The starting design is an antibody Fv modelled against an HTH marR-type domain-containing protein, where it spans a helical surface, neighbouring strands and the loop between those strands.

Target sequence: MPTADDDHLVEEWRALQGTYFRTSGALERRLEADFGIGLSEFETLDLTDGLMNTTEGSPCAMKDLREVSCLTQSALSRVVDRLEKAGLIERSICDQDRRAMFVRLTSAGVDLHRDAQRVHRELLRDNLAATS

Starting design: VH: QVQLVQSGAEVKKPGSSVKVSCKASGYNFNDYLYEWVRQAPGQGLEWMGIIGYDNSVGDYNQRFKGRVTITADESTSTAYMELSSLRSEDTAVYYCARFAIDYDSDEDLWGQGTLVTVSS VL: DIVMTQTPLSLSVTPGQPASISCRSSQSLVNKDGKDLLHWYLQKPGQSPQLLIYEVSNRFSGVPDRFSGSGSGTDFTLKISRVEAEDVGVYYCMQALNSPITFGQGTKLEIK

Co-folded model of the target and the binder:
Amino acid sequence: MPTADDDHLVEEWRALQGTYFRTSGALERRLEADFGIGLSEFETLDLTDGLMNTTEGSPCAMKDLREVSCLTQSALSRVVDRLEKAGLIERSICDQDRRAMFVRLTSAGVDLHRDAQRVHRELLRDNLAATS
Amino acid sequence: QVQLVQSGAEVKKPGSSVKVSCKASGYNFNDYLYEWVRQAPGQGLEWMGIIGYDNSVGDYNQRFKGRVTITADESTSTAYMELSSLRSEDTAVYYCARFAIDYDSDEDLWGQGTLVTVSS
Amino acid sequence: DIVMTQTPLSLSVTPGQPASISCRSSQSLVNKDGKDLLHWYLQKPGQSPQLLIYEVSNRFSGVPDRFSGSGSGTDFTLKISRVEAEDVGVYYCMQALNSPITFGQGTKLEIK
Repeated sequence: MPTADDDHLVEEWRALQGTYFRTSGALERRLEADFGIGLSEFETLDLTDGLMNTTEGSPCAMKDLREVSCLTQSALSRVVDRLEKAGLIERSICDQDRRAMFVRLTSAGVDLHRDAQRVHRELLRDNLAATS
Repeated sequence: QVQLVQSGAEVKKPGSSVKVSCKASGYNFNDYLYEWVRQAPGQGLEWMGIIGYDNSVGDYNQRFKGRVTITADESTSTAYMELSSLRSEDTAVYYCARFAIDYDSDEDLWGQGTLVTVSS
Repeated sequence: DIVMTQTPLSLSVTPGQPASISCRSSQSLVNKDGKDLLHWYLQKPGQSPQLLIYEVSNRFSGVPDRFSGSGSGTDFTLKISRVEAEDVGVYYCMQALNSPITFGQGTKLEIK
């Protein structure tokens, strides 16, 4: 049974949801306007970039991308397809595991990610700091 | 519903070619690599090669170089293996397979096999 | 090419008894990440091969715990603690470290 203390938890949860949806909406609009990609596409590029940095720019394993992504496997699959068709990422076979699928940012993906990342971080600062 | 379905058995003459198809359904074809493995009657498994969905990612067993072409068609979610200059030694069951990227969540997926008989 | 050698090539086991299959590779199967890329497959009569054990010792989803794998480097073992009738088939080890991917010769398991 919910208690009076639980009402406070629900209020905190709803405030968090409000911040999330407003911030995500602002990000979606700005990323679409400036770069022609959505938030899921950007976050996937951002995660791929981060994983590649841990391997000195080498392609990252698709398995690792699945593990760090907040998307379901099917949603991530669709996003990766869109990014590859847009020329922003590409798939490859692993040198040291001939059955592993790897992904990397293309040069176009690196350039777009760099510019979009600045905008993404700026909007996060503006929206998250303003709501605290 | 997640499956690989191969084309039917074929009887071929020496010197001819065979092209076996492997159609994927129930998942996104582009997420995986597709392998071809053959098995002669009473014999073990022999790896032939691997291909990605866009034909730019692949590798072949050098013993088949010059005779094997492995391709994929993203639009129909189908992988193909073509073997030319057939010999009686090429009589085998040819399997396609999708190997798991993540062993915790992916299915181990093999086609049903395609018997190719090469006889004079 | 990495040569994979299995012993024995044939094994006849009374139900309920253990079985052990050896696989030896001509070179180390350890990759840069320290993983041994050695896998075990079972091909039941009239069926396609199916994954049994991956990366030496990990049971694939749905594989009974009576199957276990061990080993490292060049020497690997598949064990069945209590053989059952459904375990009949041909067992293959396989390396995925280097191209071409290669299989052992297979070990045929039969029930007495």

All structures and changes in binding described here are predicted rather than measured. Numbering is sequential along each chain. Binder residues are labelled heavy or light, and unlabelled residues belong to the target.

The heavy chain covers the helices and strands, with heavy D31 and heavy D54 close to the similarly charged D81 and E84, respectively. The light chain lies along the target loop around Q96 and D97. Further along that loop, R98 forms a salt bridge with heavy D59, and R99 with heavy E35.

## Candidate 1: heavy D31L and light K32Y

Together, heavy D31L and light K32Y are predicted to strengthen binding. The aspartate hydrogen-bonds to S77 and pairs with R91 but lies near D81, whereas the leucine rests against Q73. The lysine touches only Q96, while the tyrosine also reaches C94 and F102 and gains a backbone hydrogen bond to Q96. Less repulsion and broader packing may both contribute, and both replacements are carried forward.

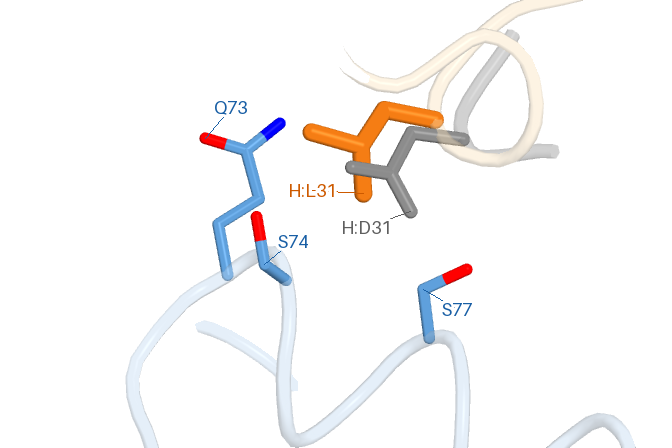
Heavy D31L is shown near Q73, S74 and S77, with the old side chain in gray overlaid on the new pose, the new one in orange and target residues in blue. The close-ups each come from a single predicted structure, whose polar contacts are dashed; the text follows the consensus of the predictions, so the two can differ.

## Candidate 2: light L37H

Light L37H is predicted to be very damaging compared with the best design so far. Leucine lies against D97, but with histidine the complex cannot be placed reliably, so no contacts explain the loss.

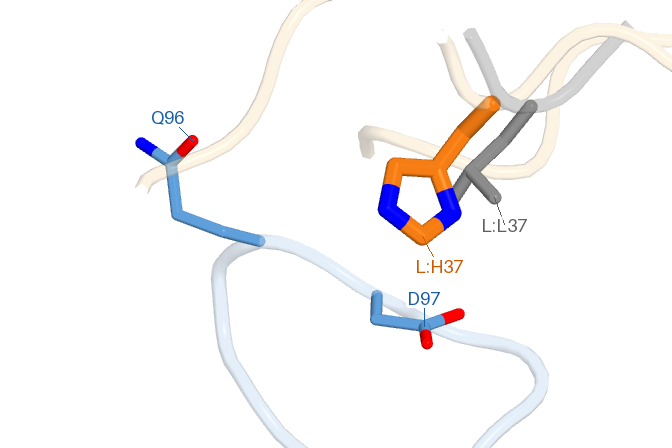
Light L37H is shown with Q96 and D97.

## Candidate 3: light Y32V

The replacement light Y32V is predicted to weaken binding. Valine preserves the packing and backbone hydrogen bond at Q96 but no longer reaches C94 or F102, suggesting that the ring's broad surface matters. Other contacts shift too, including loss of the salt bridge between heavy E35 and R99.

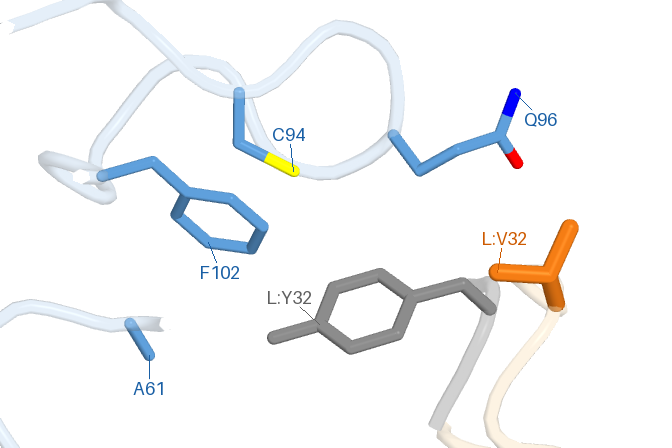
Light Y32V appears among A61, C94, Q96 and F102.

## Candidate 4: light L37F

With light L37F, binding is predicted to weaken sharply. The model is too uncertain to show what becomes of leucine's contact with D97. Since polar histidine and nonpolar phenylalanine both fare badly, a rigid ring may simply fit poorly here.

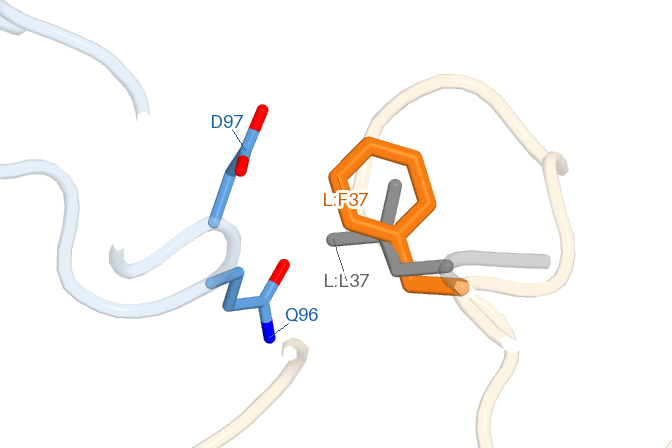
Light L37F is drawn beside Q96 and D97.

## Candidate 5: light Y32P and light L37Y

Combining light Y32P with light L37Y is predicted to be very harmful. No dependable structure emerges, so the cause is open. Proline removes the ring that meets C94, Q96 and F102 and constrains the backbone, while tyrosine puts another ring at the position facing D97.

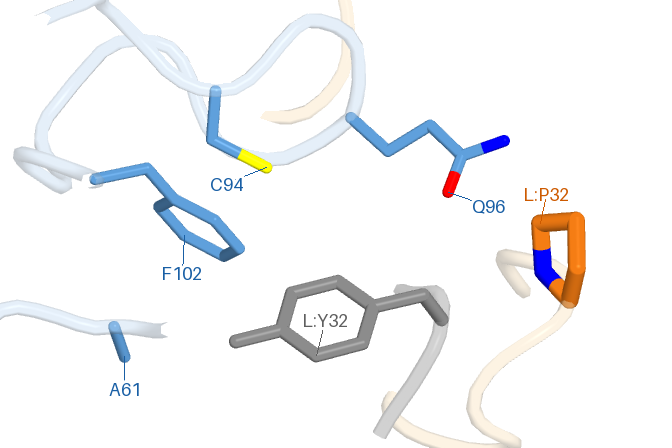
Light Y32P is shown with A61, C94, Q96 and F102.

## Candidate 6: heavy V57F and light K35Q

Heavy V57F plus light K35Q is predicted to be harmful. Valine nestles against R91, S92, I93 and M101; phenylalanine keeps all but S92, and heavy L33 loses touch with M101. Glutamine removes a positive charge near K63 but makes no lasting contact. The ring may disturb packing on the strands, though the replacements cannot be judged separately.

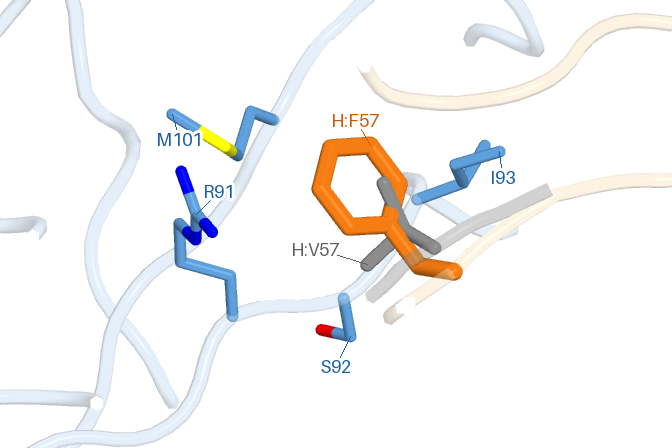
Heavy V57F appears with R91, S92, I93 and M101.

## Candidate 7: heavy Y103L

Heavy Y103L is predicted to be harmless, leaving binding about the same. Tyrosine only grazes R99 and leucine has no persistent partner, so little seems to depend on this contact. The best design so far keeps its tyrosine.

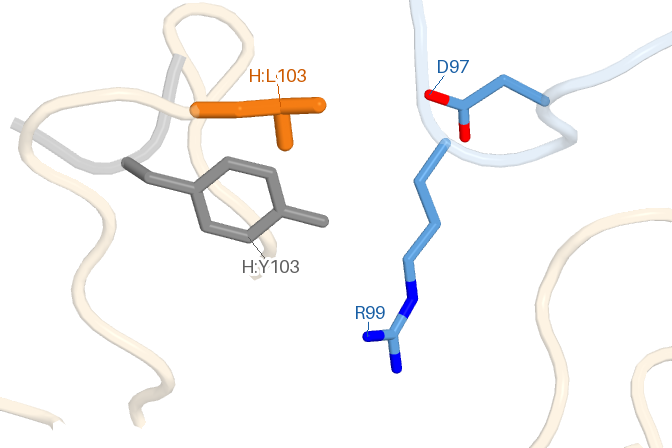
Heavy Y103L is drawn with D97 and R99.

## Candidate 8: heavy V57A

Binding is predicted to weaken with heavy V57A. Where valine contacts R91, S92, I93 and M101, alanine merely brushes I93. A methyl group is probably too small to cover this surface, although the phenylalanine candidate gives no evidence that larger is better.

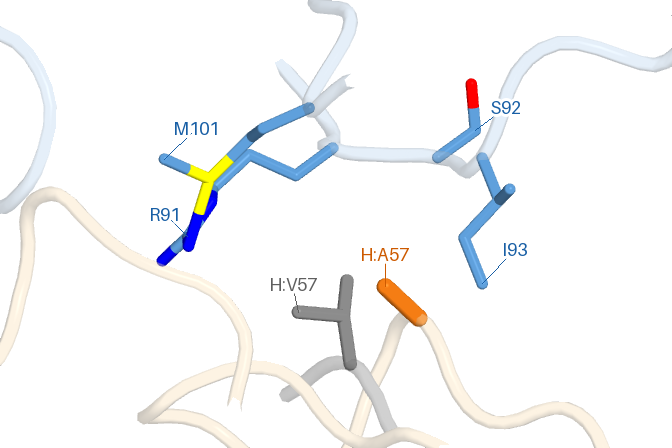
Heavy V57A is shown beside R91, S92, I93 and M101.

## Candidate 9: heavy Y53R

Heavy Y53R is predicted to be tolerated, with no clear gain, and is not kept. Tyrosine lies against D81 and R91 and hydrogen-bonds to both. Arginine instead forms salt bridges with D81 and E84 while bringing its positive charge near R91. On this patch of mixed charge, the gains and costs plausibly cancel.

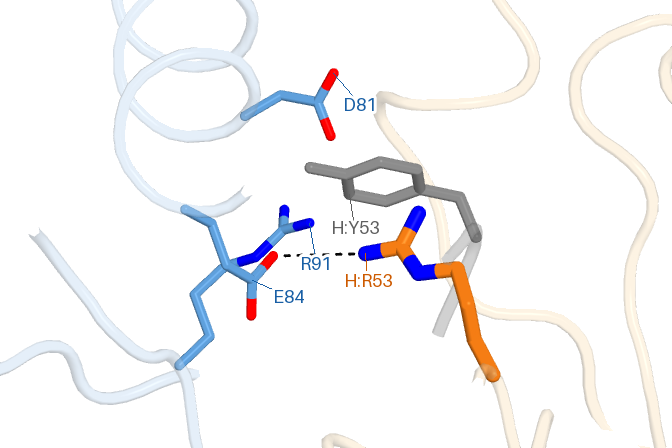
Heavy Y53R appears near D81, E84 and R91, with the old binder overlaid on the new pose.

## Candidate 10: heavy D59I

The replacement heavy D59I is predicted to be damaging. Aspartate forms a salt bridge with R98, which nonpolar isoleucine cannot supply. That loss is a likely cause, but the new binding arrangement is uncertain.

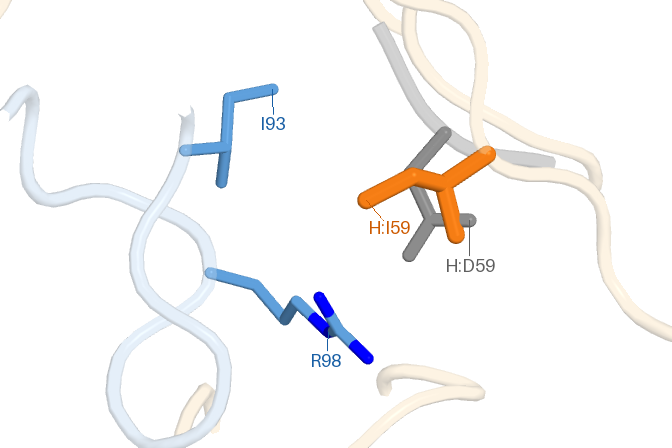
Heavy D59I is shown with I93 and R98.

## Candidate 11: heavy D59W and heavy D102N

Making heavy D59W and heavy D102N together is predicted to weaken binding greatly. Beforehand, heavy D59 pairs with R98, while heavy D102 pairs with R66 and touches K63. Both replacements remove negative charge opposite basic residues, but without a trustworthy structure or either replacement alone, their shares of the loss are unknown.

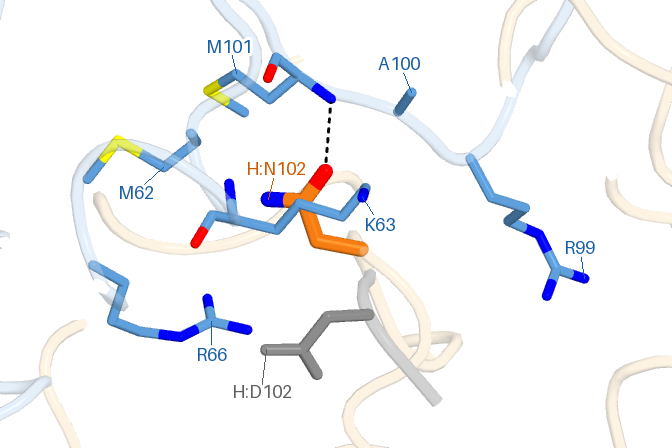
Heavy D102N is drawn with target residues including K63, R66 and R99.

## Candidate 12: heavy D59Y

Heavy D59Y is predicted to be harmful. Tyrosine exchanges the salt bridge with R98 for a hydrogen bond and leans against both R98 and I93. Added surface contact apparently does not repay the lost charge pairing, a reading consistent with the isoleucine and tryptophan candidates.

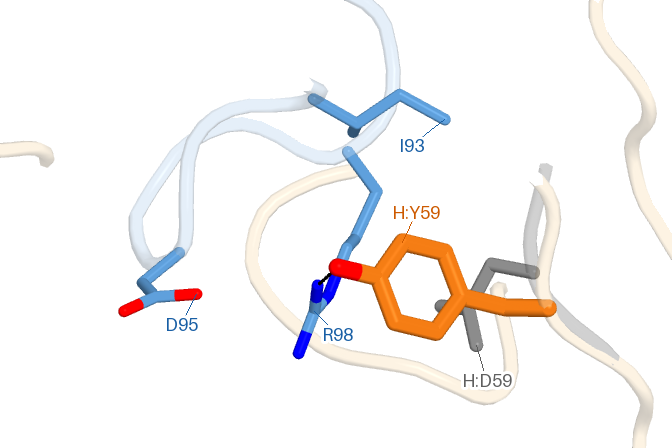
Heavy D59Y appears beside I93, D95 and R98.

## Candidate 13: heavy D54N

Heavy D54N is predicted to be helpful and joins the best design so far. Aspartate pairs with R91 but sits close to the acidic D81 and E84. Asparagine, similar in size but neutral, hydrogen-bonds to E84, as heavy S56 now does too. Relief from repulsion, along with these bonds, seems to outweigh the lost salt bridge.

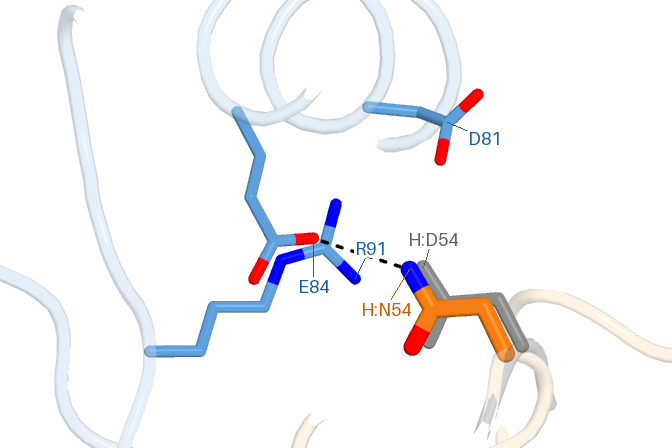
Heavy D54N is shown with D81, E84 and R91.

## Candidate 14: heavy I101D

Binding is predicted to strengthen with heavy I101D, which is carried forward. Isoleucine makes nonpolar contact with the target's M101, whereas aspartate forms a salt bridge with R66. With this helical arginine within reach, negative charge appears more useful than hydrophobic bulk.

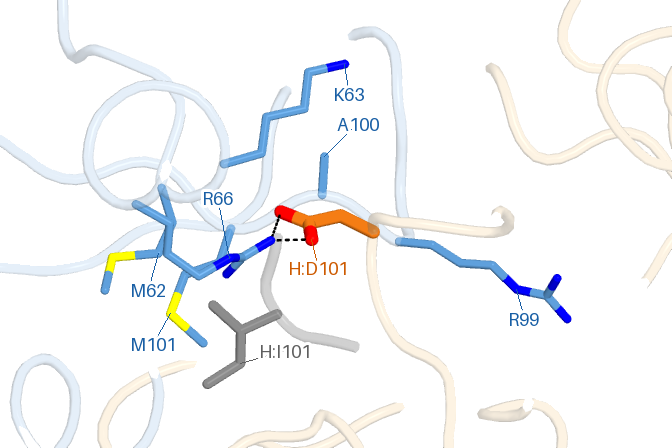
Heavy I101D is drawn near K63, R66, R99 and M101, with the old binder overlaid on the new pose.

## Candidate 15: heavy G52L and light M94D

The pair heavy G52L and light M94D is predicted to be advantageous, and both are kept. Glycine has no stable target contact, while leucine reaches R91 and M101; nearby, heavy V57 gives up S92 and I93. In the light chain, methionine's packing against R99 gives way to a salt bridge. The new packing, the charge pairing or both could explain the gain.

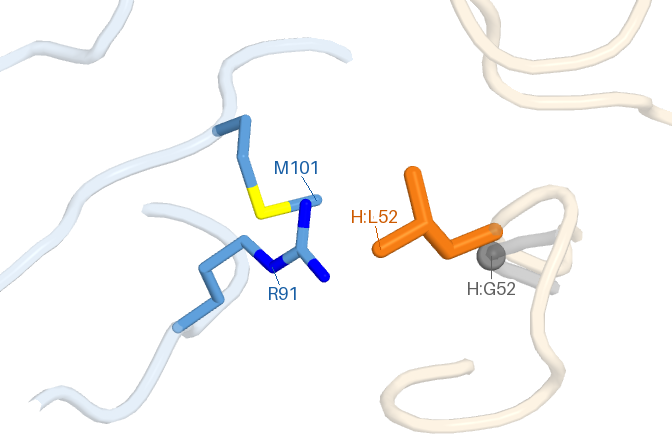
Heavy G52L appears with R91 and M101.

## Candidate 16: heavy I50T

Heavy I50T is predicted to weaken binding and is not kept. Isoleucine rests against R99, but the smaller, more polar threonine only skims I93 and R98. Lost packing around R99 may be responsible, although hydrogen bonds to S74 and S77 also disappear elsewhere.

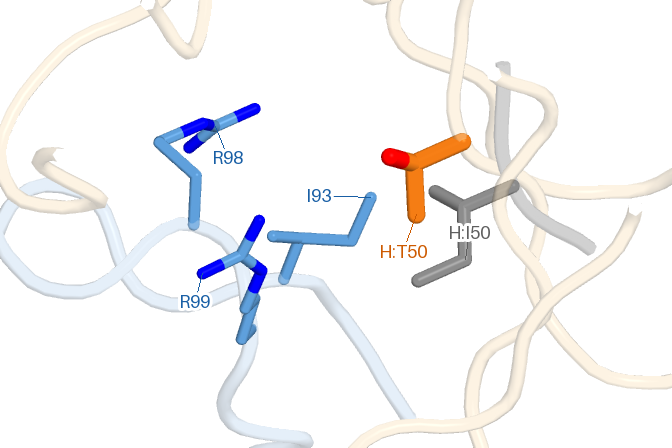
Heavy I50T is shown with I93, R98 and R99.

## The final design and what the target favors

Candidate 15 is the best design overall and is predicted to bind far more strongly than the start, with a confidently modelled interface. It carries heavy D31L, G52L, D54N and I101D, together with light K32Y and M94D.

Final design: VH: QVQLVQSGAEVKKPGSSVKVSCKASGYNFNLYLYEWVRQAPGQGLEWMGIILYNNSVGDYNQRFKGRVTITADESTSTAYMELSSLRSEDTAVYYCARFADDYDSDEDLWGQGTLVTVSS VL: DIVMTQTPLSLSVTPGQPASISCRSSQSLVNYDGKDLLHWYLQKPGQSPQLLIYEVSNRFSGVPDRFSGSGSGTDFTLKISRVEAEDVGVYYCDQALNSPITFGQGTKLEIK

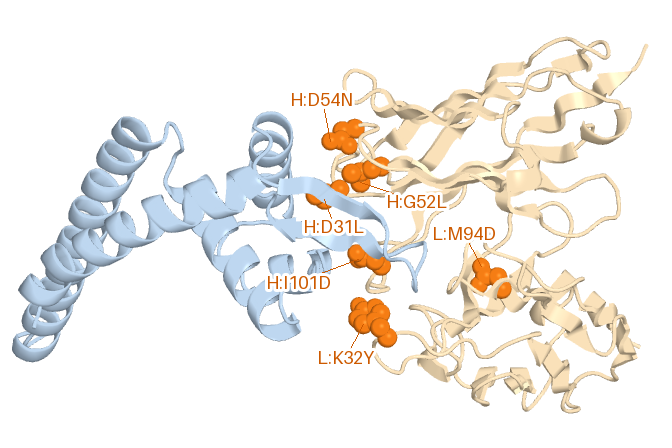
The whole final complex shows the target in pale blue, the binder in pale orange and side chains that differ from the start as orange spheres.

The predictions favor acidic partners for the target's arginines: heavy D59 for R98, heavy E35 and light D94 for R99, and heavy D101 for R66. R91 is different because D81 and E84 lie beside it. There, neutral hydrogen bonding from heavy N54 is preferred to an acid, and arginine offers no advantage over heavy Y53.

For packing, they favor an aromatic ring at light 32 against C94, Q96 and F102, and branched nonpolar side chains at light 37, heavy 50 and heavy 57. Leucines at heavy 31 and heavy 52 fit this pattern, although they, like light D94, are tested only alongside another replacement. The predictions argue against rings at light 37, smaller side chains at light 32, heavy 50 or heavy 57, and trading the charge at heavy 59 for bulk.